# Substitutions at a nanobody interface with Q54MT0

The starting design is a 123-residue nanobody directed at the protein with UniProt accession Q54MT0.

Target sequence, possibly one domain of the protein: MRPISLRLHERPITQVLFNREGDLLFVAAKDKLVSLWYTTNGERIGSYQCGGVVYSIDVSQDSKYLITASADAKARVWDVSSGRQLDSTDFEVSARSIEFSQGDKQILVVTDQVMGCQAKIHVFDFDKDEVRKLNKSYTLPSPQCKITQATWGPLNKTIFASCEDGAVRIYCTEKRELIKTILDHNKLVTRIEWTKHRIMFMTCSKDGTAKLYDTKTLKLLRTFDTGRPINAAGISPLKPHVILGGGQSAESVTTTKVDASQFKVRFFHIVYGEELGGLIGHIGPVHSICFTPDGKTFATGGEEGLVQVNHLDESYFEFDDDLVYNPPVQH

Starting nanobody: QVQLVESGGGLVQPGGSLRLSCAASGFTFSKYLMTWVRQAPGKGPEWIATIVAGGSTMYDDSTKGRFTISRDNAKNTLYLQMTSLKPEDTALYYCAKETWTHNHEGQYTFDYRGPGTQVTVSS

A model of the two together, with the target as the first chain:
């Protein structure tokens, strides 16, 4: 399989994201730009320019609204098709994570922790039919550490926050309070990714592991140890596969030779835990991975600004046909 | 070395029609998205429509249904068919290589554009 390479951005990619139909790809980067592309052929449709680094994006279910969180301390709502900014709201500090609730009735925004200002988790009502789209609703109690991402739990009853101290903190949206702390990583949790229907979730960490949990019981089901920092995961909605990406940042590496294999994305079987293969293409750390909802395409974004769009062929979908089920050995 | 030259503008009465053309040179026309843009006096650029290399089109809501973008790759020419023209359509119309960027100050920007052709809609 040969990827489509998108080379517009020359600064680190922060997020790649497909819309619900899978025909549109959004790319956010540290050059203050979000680019929009057709998935099938990689043609650029347009770009949205923020006033600062774009850390996080999301798109509404109807693909009409893009939301952005940026270093200029703003969350913005954009009309996807025209690029026009429809609304914005100001914070005291950088906005780091943004996500629509399931059903697009609310928007979750995380703001940074700096001297004199704690990290905050903000919830807004989203009023798509009004001139003012973003209306304040509430904030949650601060976890008193930096938050890398916040994401809605099943049925919007909870909010999960991945934190710099290695914790995943879970809040009740009804009571607006912290209800659970999972402290299984010993370094920064970079990302939380959901399986289809949110019955399981995966955490990624700079400690070199990704961890899979049952959402209902919060039990740890499996640990994937890559031996290198993990920044991102893509969970196939179609096959029991996960793609893990990351690698050591240049800031953390003594410098004269960097083996490109450390930036390959690696495929794992979720049930068996076996590594299925890898794909080399990035020359820097991978920061974001996303599957289309039909599971037939995935995109990766790297620190070097490269985005690769991979259309999966029949060999990928036949990959598991030769596996022999071996039940776990009890001792 | 990108050159874009628009033509076909002029004075027209409300309800009338015009067909604008854009002759392109200095690049492989058939490989790029092409865009029509307009700018009224004292206003910023407005995106009208974009046509991708494969022929798919996108339109701003203000002109959808009245304006049609098309291209002839054999002639390196971009077209805009305008119908049901209104006085509010009075502007300098120009073509651009590539598509829109919309910035945080509420403005469209376009990197490679021609000098434009004037369209005036009045009685």
């Amino acid at each position: 399989m040969r990827p489509i390479s998108l080379r517009l951005h020359e600064r680190p990619i922060t997020q790649v994201l497909f819309n619900r139909e899978g025909d549109l790809l959004f790319v956010a980067a540290k050059d203050k730009l979000v680019s929009l592309w057709y998935t099938t052929n990689g043609e650029r449709i347009g770009s949205y320019q923020c006033g600062g680094v774009v850390y996080s994006i999301d798109v509404s279910q109807d693909s009409k609204y893009l939301i952005t969180a940026s270093a200029d301390a703003k969350a913005r709502v954009w009309d996807v098709s025209s690029g026009r900014q429809l609304d914005s709201t100001d914070f005291e500090v950088s906005a780091r994570s943004i996500e629509f609730s399931q059903g697009d009735k609310q928007i979750l925004v995380v703001t940074d922790q700096v001297m004199g200002c704690q990290a905050k988790i903000h919830v807004f009502d989203f009023d798509k039919d009004e001139v003012r789209k973003l209306n304040k609703s509430y904030t949650l109690p601060s976890p008193q550490c930096k938050i890398t991402q916040a994401t809605w739990g099943p049925l919007n009853k909870t909010i999960f926050a991945s934190c710099e101290d290695g914790a995943v903190r879970i809040y009740c949206t009804e009571k607006r309070e912290l209800i659970k702390t999972i402290l299984d990583h010993n370094k920064l949790v970079t990302r939380i990714e959901w399986t289809k229907h949110r019955i399981m979730f995966m955490t990624c960490s700079k400690d070199g592991t990704a961890k899979l949990y049952d959402t209902k019981t919060l039990k740890l089901l499996r640990t994937f140890d890559t031996g290198r920092p993990i920044n991102a995961a893509g969970i196939s909605p179609l096959k029991p596969h996960v793609i893990l990406g990351g690698g050591q940042s240049a800031e953390s590496v003594t410098t004269t030779k960097v083996d490109a294999s450390q930036f390959k994305v690696r495929f794992f079987h979720i049930v068996y835990g076996e590594e299925l293969g890898g794909l080399i293409g990035h020359i820097g750390p991978v920061h974001s991975i996303c599957f289309t909802p039909d599971g037939k395409t995935f995109a990766t974004g790297g620190e070097e600004g490269l985005v690769q769009v991979n259309h999966l062929d029949e060999s990928y979908f036949e990959f598991d046909d030769d596996l022999v089920y071996n039940p776990p050995v009890q001792h | 070395q990108v050159q874009l030259v628009e033509s076909g503008g002029g004075l027209v009465q409300p309800g009338g029609s015009l067909r604008l053309s854009c002759a392109a040179s200095g690049f492989t026309f058939s490989k790029y998205l092409m865009t029509w843009v307009r700018q009224a006096p004292g206003k910023g650029p407005e995106w009208i429509a974009t046509i991708v290399a494969g022929g798919s089109t996108m339109y701003d809501d203000s002109t959808k249904g009245r304006f049609t973008i098309s291209r002839d790759n054999a002639k390196n020419t971009l077209y805009l068919q305008m119908t049901s023209l209104k006085p509010e359509d009075t502007a300098l119309y120009y073509c651009a290589k590539e598509t829109w960027t919309h910035n945080h100050e509420g403005q469209y920007t376009f990197d490679y554009r021609g000098p434009g052709t004037q369209v005036t809609v009045s009685s």

All structures and binding effects described here are computed predictions, not laboratory measurements. Residues are numbered sequentially along each chain, without an antibody numbering scheme.

The nanobody's CDR3 loop lies along a target strand, where its Trp100, His102 and His104 form backbone hydrogen bonds with the target's Ser47 and Gln49. From CDR2, Val52 and Met58 rest against target Glu43 and Ile45, respectively. The framework meets a neighbouring target loop, with Trp47 against Ser82 and Asp60 in a salt bridge with Arg84.

Each variant is built from, and compared with, the best design so far, called the current lead.

## V52H

Val52 in CDR2 touches the target's Glu43. With histidine in its place, the modelled interface is essentially unchanged, and valine stays.

His52 keeps that contact and hydrogen bonds to the backbone of target Arg44. Elsewhere, binder Glu98 gains a salt bridge to Arg44 while binder Asp60 loses its own to Arg84, so gains and losses may cancel.

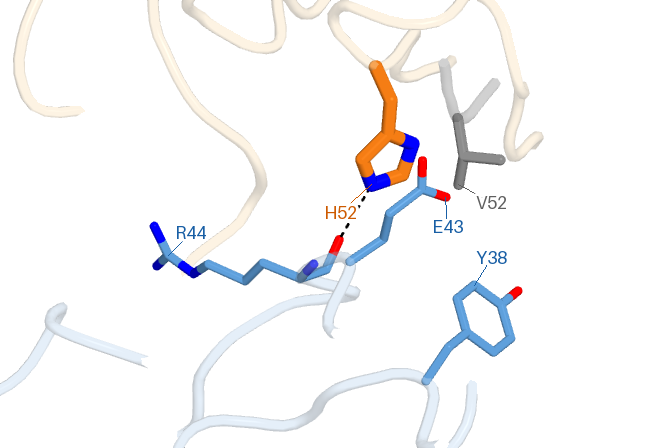
V52H, with the old side chain in gray, the new one in orange, and target Tyr38, Glu43 and Arg44 in blue. These views use one predicted model apiece and draw its polar contacts as dashes; the text follows the consensus of the predictions, so the two can differ.

## N103H

Asn103 in CDR3 lies against target Gln49. Changing it to histidine makes the modelled interface deteriorate sharply, and the substitution is dropped.

The variant cannot be placed reliably on the target. The larger ring may fit poorly between two residues that pair with the target strand.

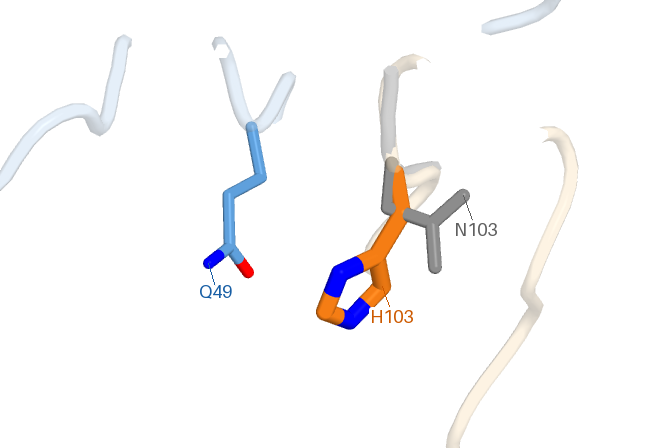
N103H beside target Gln49.

## L33W

The binder's Leu33, in CDR1, only grazes target Arg44. With tryptophan here, the modelled interface deteriorates badly, so leucine remains.

No trustworthy binding arrangement emerges. One plausible reading is that this position lacks room for a bulky indole.

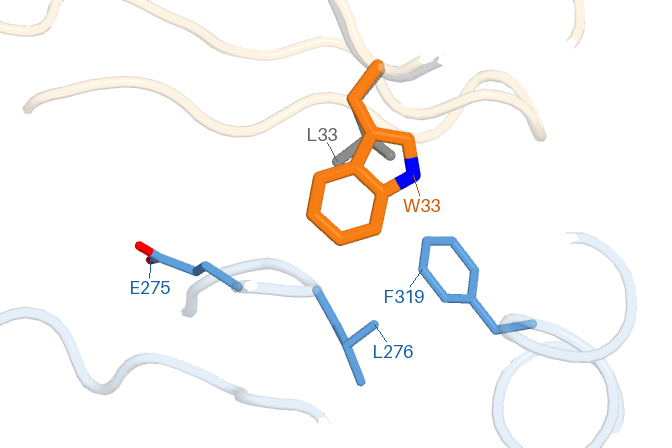
L33W, with the previous binder overlaid on the new pose and target Glu275, Leu276 and Phe319 drawn.

## E98Q

Glu98 in CDR3, which makes only marginal contact with target Arg44, becomes glutamine. The modelled interface deteriorates severely, and the current lead stands.

The predicted placement is too uncertain to read contacts from. Because glutamine keeps the shape but removes the charge, attraction to Arg44 or support for the loop may matter more than the faint contact suggests.

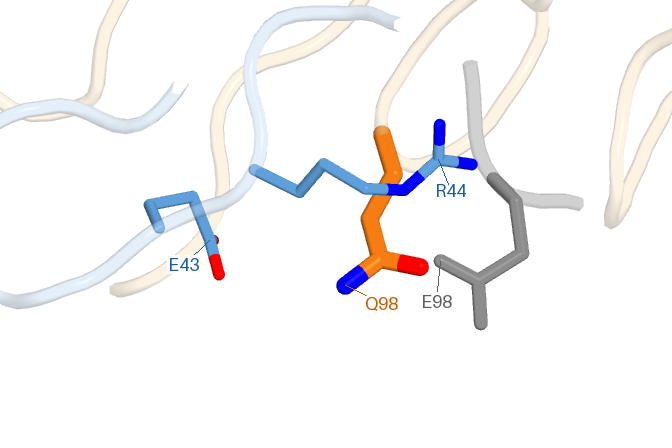
E98Q near target Glu43 and Arg44.

## V52F

This variant puts phenylalanine in place of CDR2's Val52, next to target Glu43. The modelled interface improves, making V52F the current lead.

Phe52 still touches Glu43 and also reaches the target's Tyr38 and Ile45. A large nonpolar ring probably covers this hydrophobic patch better than short valine or polar histidine.

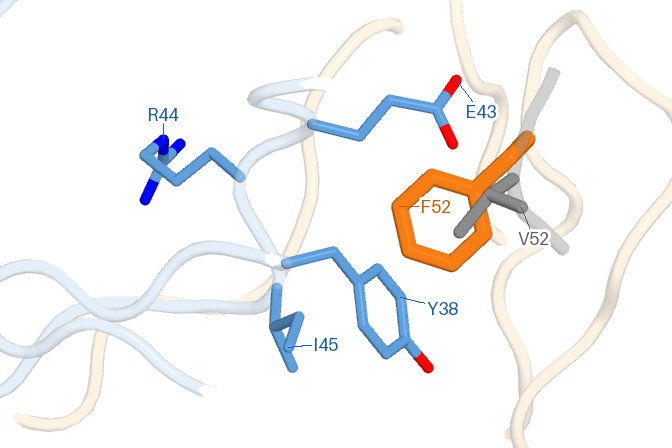
V52F among target Tyr38, Glu43, Arg44 and Ile45.

## Y108F

Tyr108 in CDR3 hydrogen bonds to the backbone of target Ser82. When phenylalanine replaces it, the modelled interface deteriorates steeply, and tyrosine is retained.

There is no dependable pose to inspect. Still, only a hydroxyl has been removed, which suggests that its hydrogen bond is an important anchor.

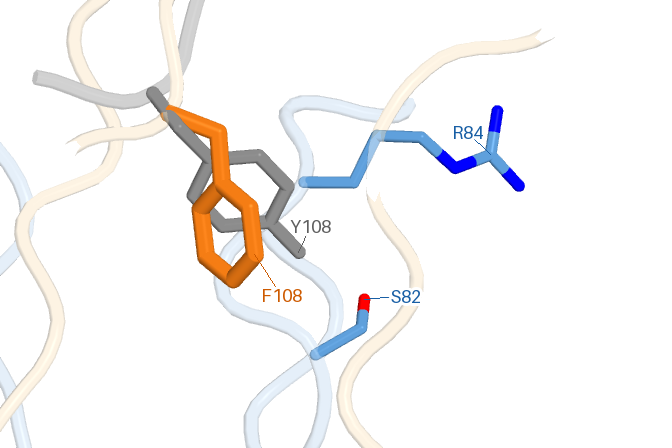
Y108F with target Ser82 and Arg84.

## A53N/H104I

Ala53 in CDR2 brushes target Glu43, while His104 in CDR3 pairs with the backbone of target Gln49 and rests on Cys50 and Gly51. With asparagine and isoleucine, respectively, the modelled interface deteriorates greatly. Neither is kept.

Asn53 contacts Glu43 and bonds to it through its own backbone. Ile104 stays on Cys50 and Gly51 but loses the Gln49 pairing, and binder Trp100 loses a hydrogen bond to the target's Ile45 backbone. CDR3 may be less well seated, though neither substitution can be blamed alone.

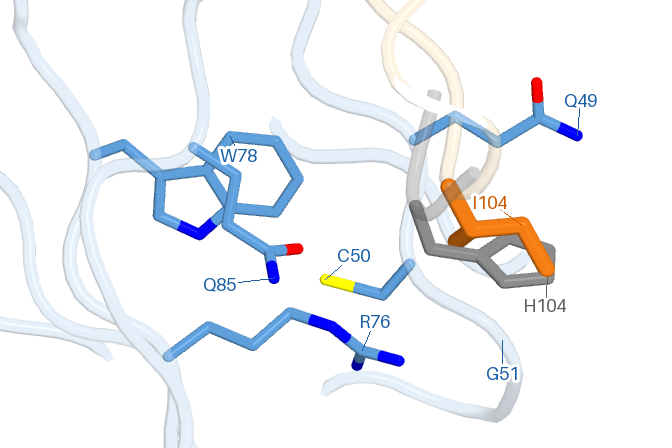
H104I with target Gln49, Cys50, Gly51 and Trp78.

## T99S/Y108V

Both positions are in CDR3. Thr99 nestles against target Arg44 and Ile45 and bonds to the Ile45 backbone, while Tyr108 bonds to the backbone of target Ser82. Serine at 99 with valine at 108 makes the modelled interface deteriorate drastically, and the pair is discarded.

The nanobody has no well-defined placement. Given Y108F, losing the tyrosine could be explanation enough, leaving serine's effect unknown.

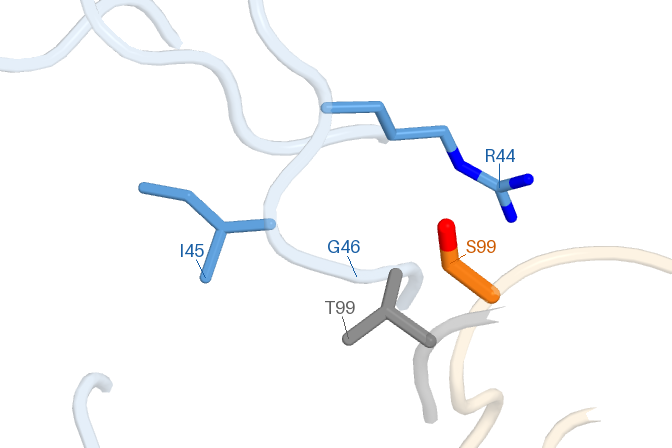
T99S alongside target Arg44, Ile45 and Gly46.

## A53S/H102Y

Ala53, at the fringe of target Glu43, becomes serine, and His102 in CDR3 becomes tyrosine. Besides pairing with the strand, the histidine touches target Gly83 and Arg84 and bonds to the Gly83 backbone. Together the substitutions improve the modelled interface, and both join the current lead.

Ser53 hydrogen bonds to Glu43. Tyr102 gives up the Gly83 bond but preserves the strand pairing and extends its packing to target Trp78 and Gln85. The small polar group, the broader aromatic surface or both could be responsible.

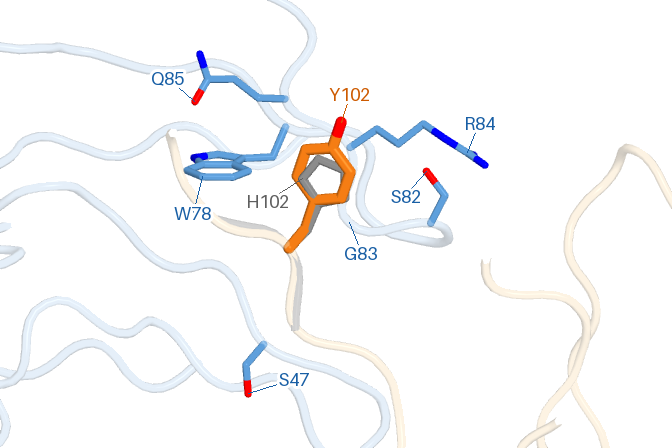
H102Y amid target Ser47, Trp78, Gly83, Arg84 and Gln85.

## T101Q

Thr101 in CDR3 leans on target Ser47. Glutamine leaves the modelled interface about level, so threonine stays.

Gln101 keeps the Ser47 contact and reaches target Gln49, forming a hydrogen bond. That bond may only repay the cost of ordering and desolvating a flexible side chain.

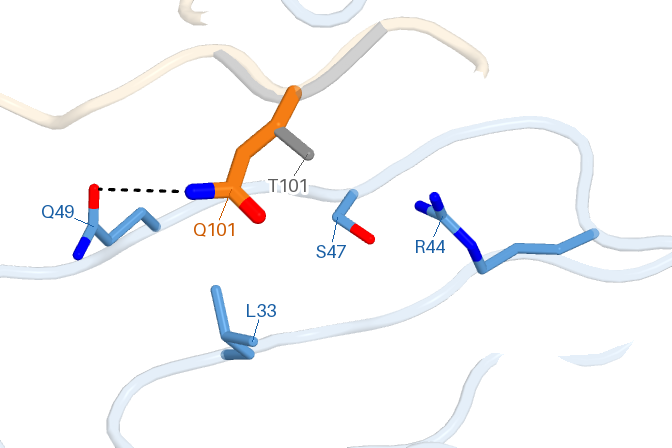
T101Q with the target's Leu33, Arg44, Ser47 and Gln49.

## T99M

Methionine replaces Thr99, the CDR3 residue that touches target Arg44 and Ile45 and bonds to the latter's backbone. The modelled interface deteriorates by a wide margin, and the variant is set aside.

Met99 touches Ile45 but has no hydroxyl for that bond. Despite some new contacts elsewhere, binder Phe52 comes off target Tyr38 and Glu43, and binder Met58 off Ile45. The longer side chain appears to displace CDR2.

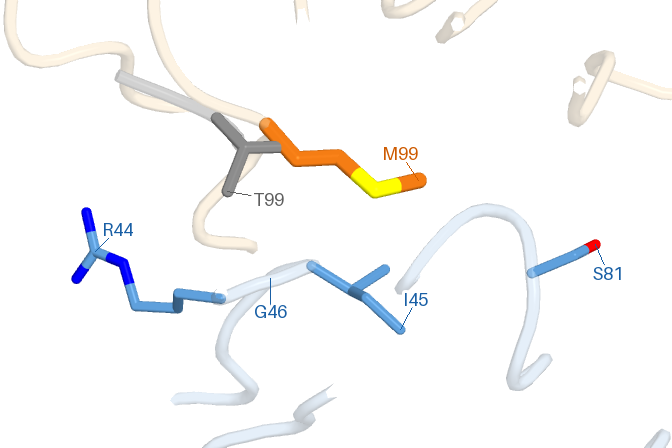
T99M near target Arg44, Ile45, Gly46 and Ser81.

## L33A

Here the binder's Leu33 in CDR1, in glancing contact with target Arg44, shrinks to alanine. The modelled interface improves, and L33A is carried forward.

Ala33 itself only skims target Glu43. However, the backbones of binder Thr99 and Trp100 gain hydrogen bonds to Arg44, while Trp100 lets go of target Ile45. Less bulk may allow the arginine to settle against CDR3, which would also fit the L33W result.

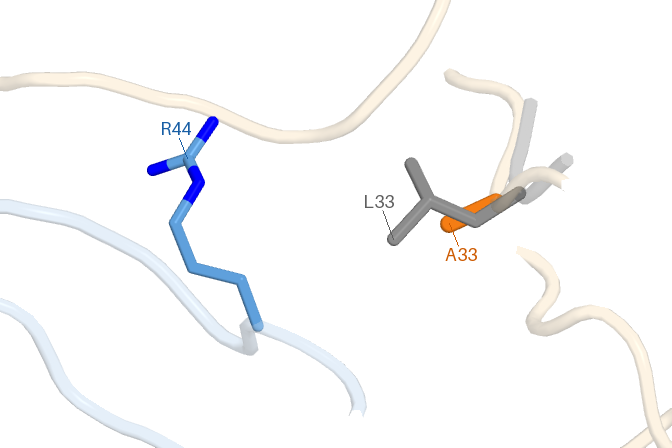
L33A next to target Arg44.

## H104M

His104 in CDR3 pairs with the target's Gln49 backbone and covers Cys50 and Gly51. With methionine, the modelled interface holds roughly steady, and the current lead keeps histidine.

Met104 touches all three residues but loses the backbone pairing, and binder Asn103 loses contact with Gln49. The new packing may compensate, so this particular backbone bond seems dispensable.

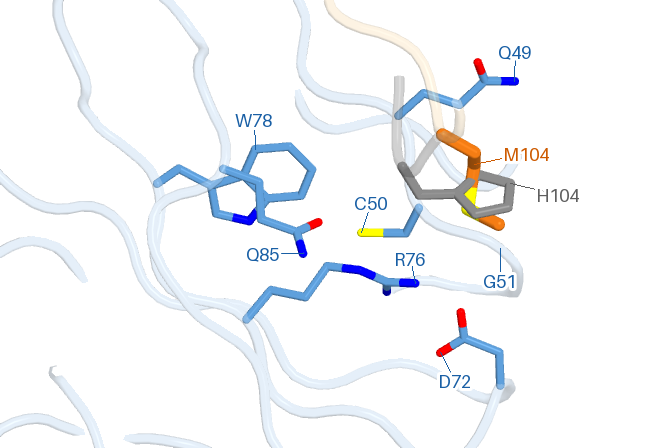
H104M with target Gln49, Cys50, Gly51, Arg76 and Trp78.

## T101D/H104L

In CDR3, aspartate replaces Thr101, which sits on target Ser47, and leucine replaces His104, which meets target Gln49, Cys50 and Gly51. The modelled interface deteriorates heavily, and neither is adopted.

Asp101 forms a salt bridge with target Arg44 and a hydrogen bond with Ser47, while Leu104 packs much as methionine does. However, binder Thr99 and Trp100 lose their backbone bonds to Arg44, and Trp100 its pairing with Ser47. Aspartate may draw the arginine away, although it is not tested alone.

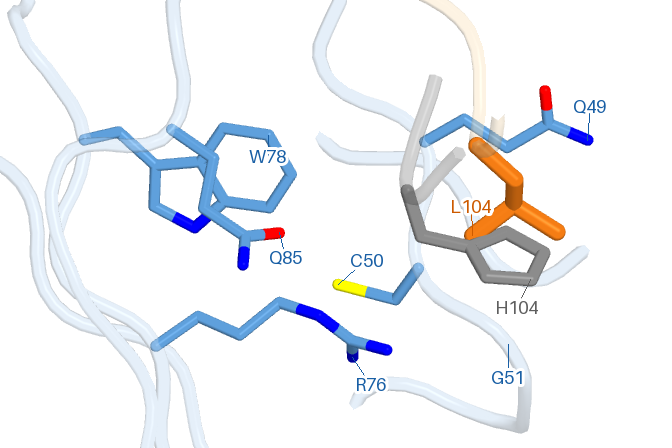
H104L with target Gln49, Cys50, Gly51, Trp78 and Gln85.

## The final design: L33A/V52F/A53S/H102Y

The best design overall carries L33A/V52F/A53S/H102Y, and its modelled interface is greatly improved over the start and confidently predicted.

Final nanobody: QVQLVESGGGLVQPGGSLRLSCAASGFTFSKYAMTWVRQAPGKGPEWIATIFSGGSTMYDDSTKGRFTISRDNAKNTLYLQMTSLKPEDTALYYCAKETWTYNHEGQYTFDYRGPGTQVTVSS

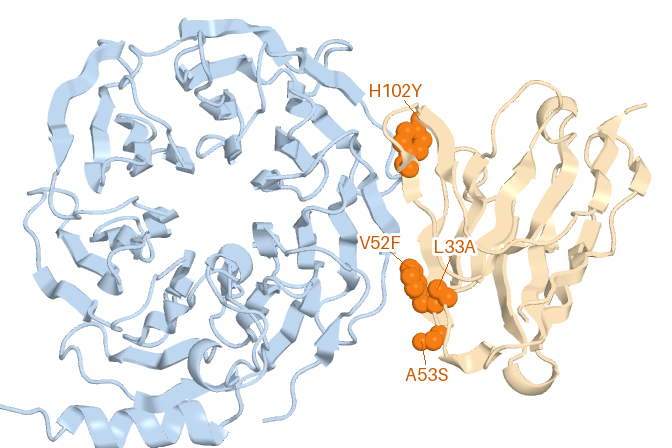
The whole final complex, with the target in pale blue, the binder in pale orange and the side chains that differ from the start as orange spheres.

## What this target wants from a binder

The predictions favor a CDR3 that pairs with the target strand at Ser47 and Gln49, with aromatic side chains at binder positions 100 and 102 reaching the loop around target Gly83. They also favor keeping the hydroxyls of binder Thr99 and Tyr108, which bond to target backbone, along with Glu98 and Asn103. Binder Trp47, Met58 and Asp60 add contacts but, like Trp100, are never varied.

In CDR2, a nonpolar aromatic at 52 suits target Tyr38 and Ile45. Serine at 53 bonds to target Glu43, though it is favored only as tested, together with Tyr102. In CDR1, position 33 does best when small. Binder positions 101 and 104 tolerate glutamine and methionine, respectively, without benefit.

The predictions argue against bulk at binder positions 33 and 99, histidine at 103, and removing the charge at 98 or the hydroxyl at 108. They also disfavor A53N/H104I and T101D/H104L, both of which gain contacts while giving up hydrogen bonds that hold CDR3 against the target.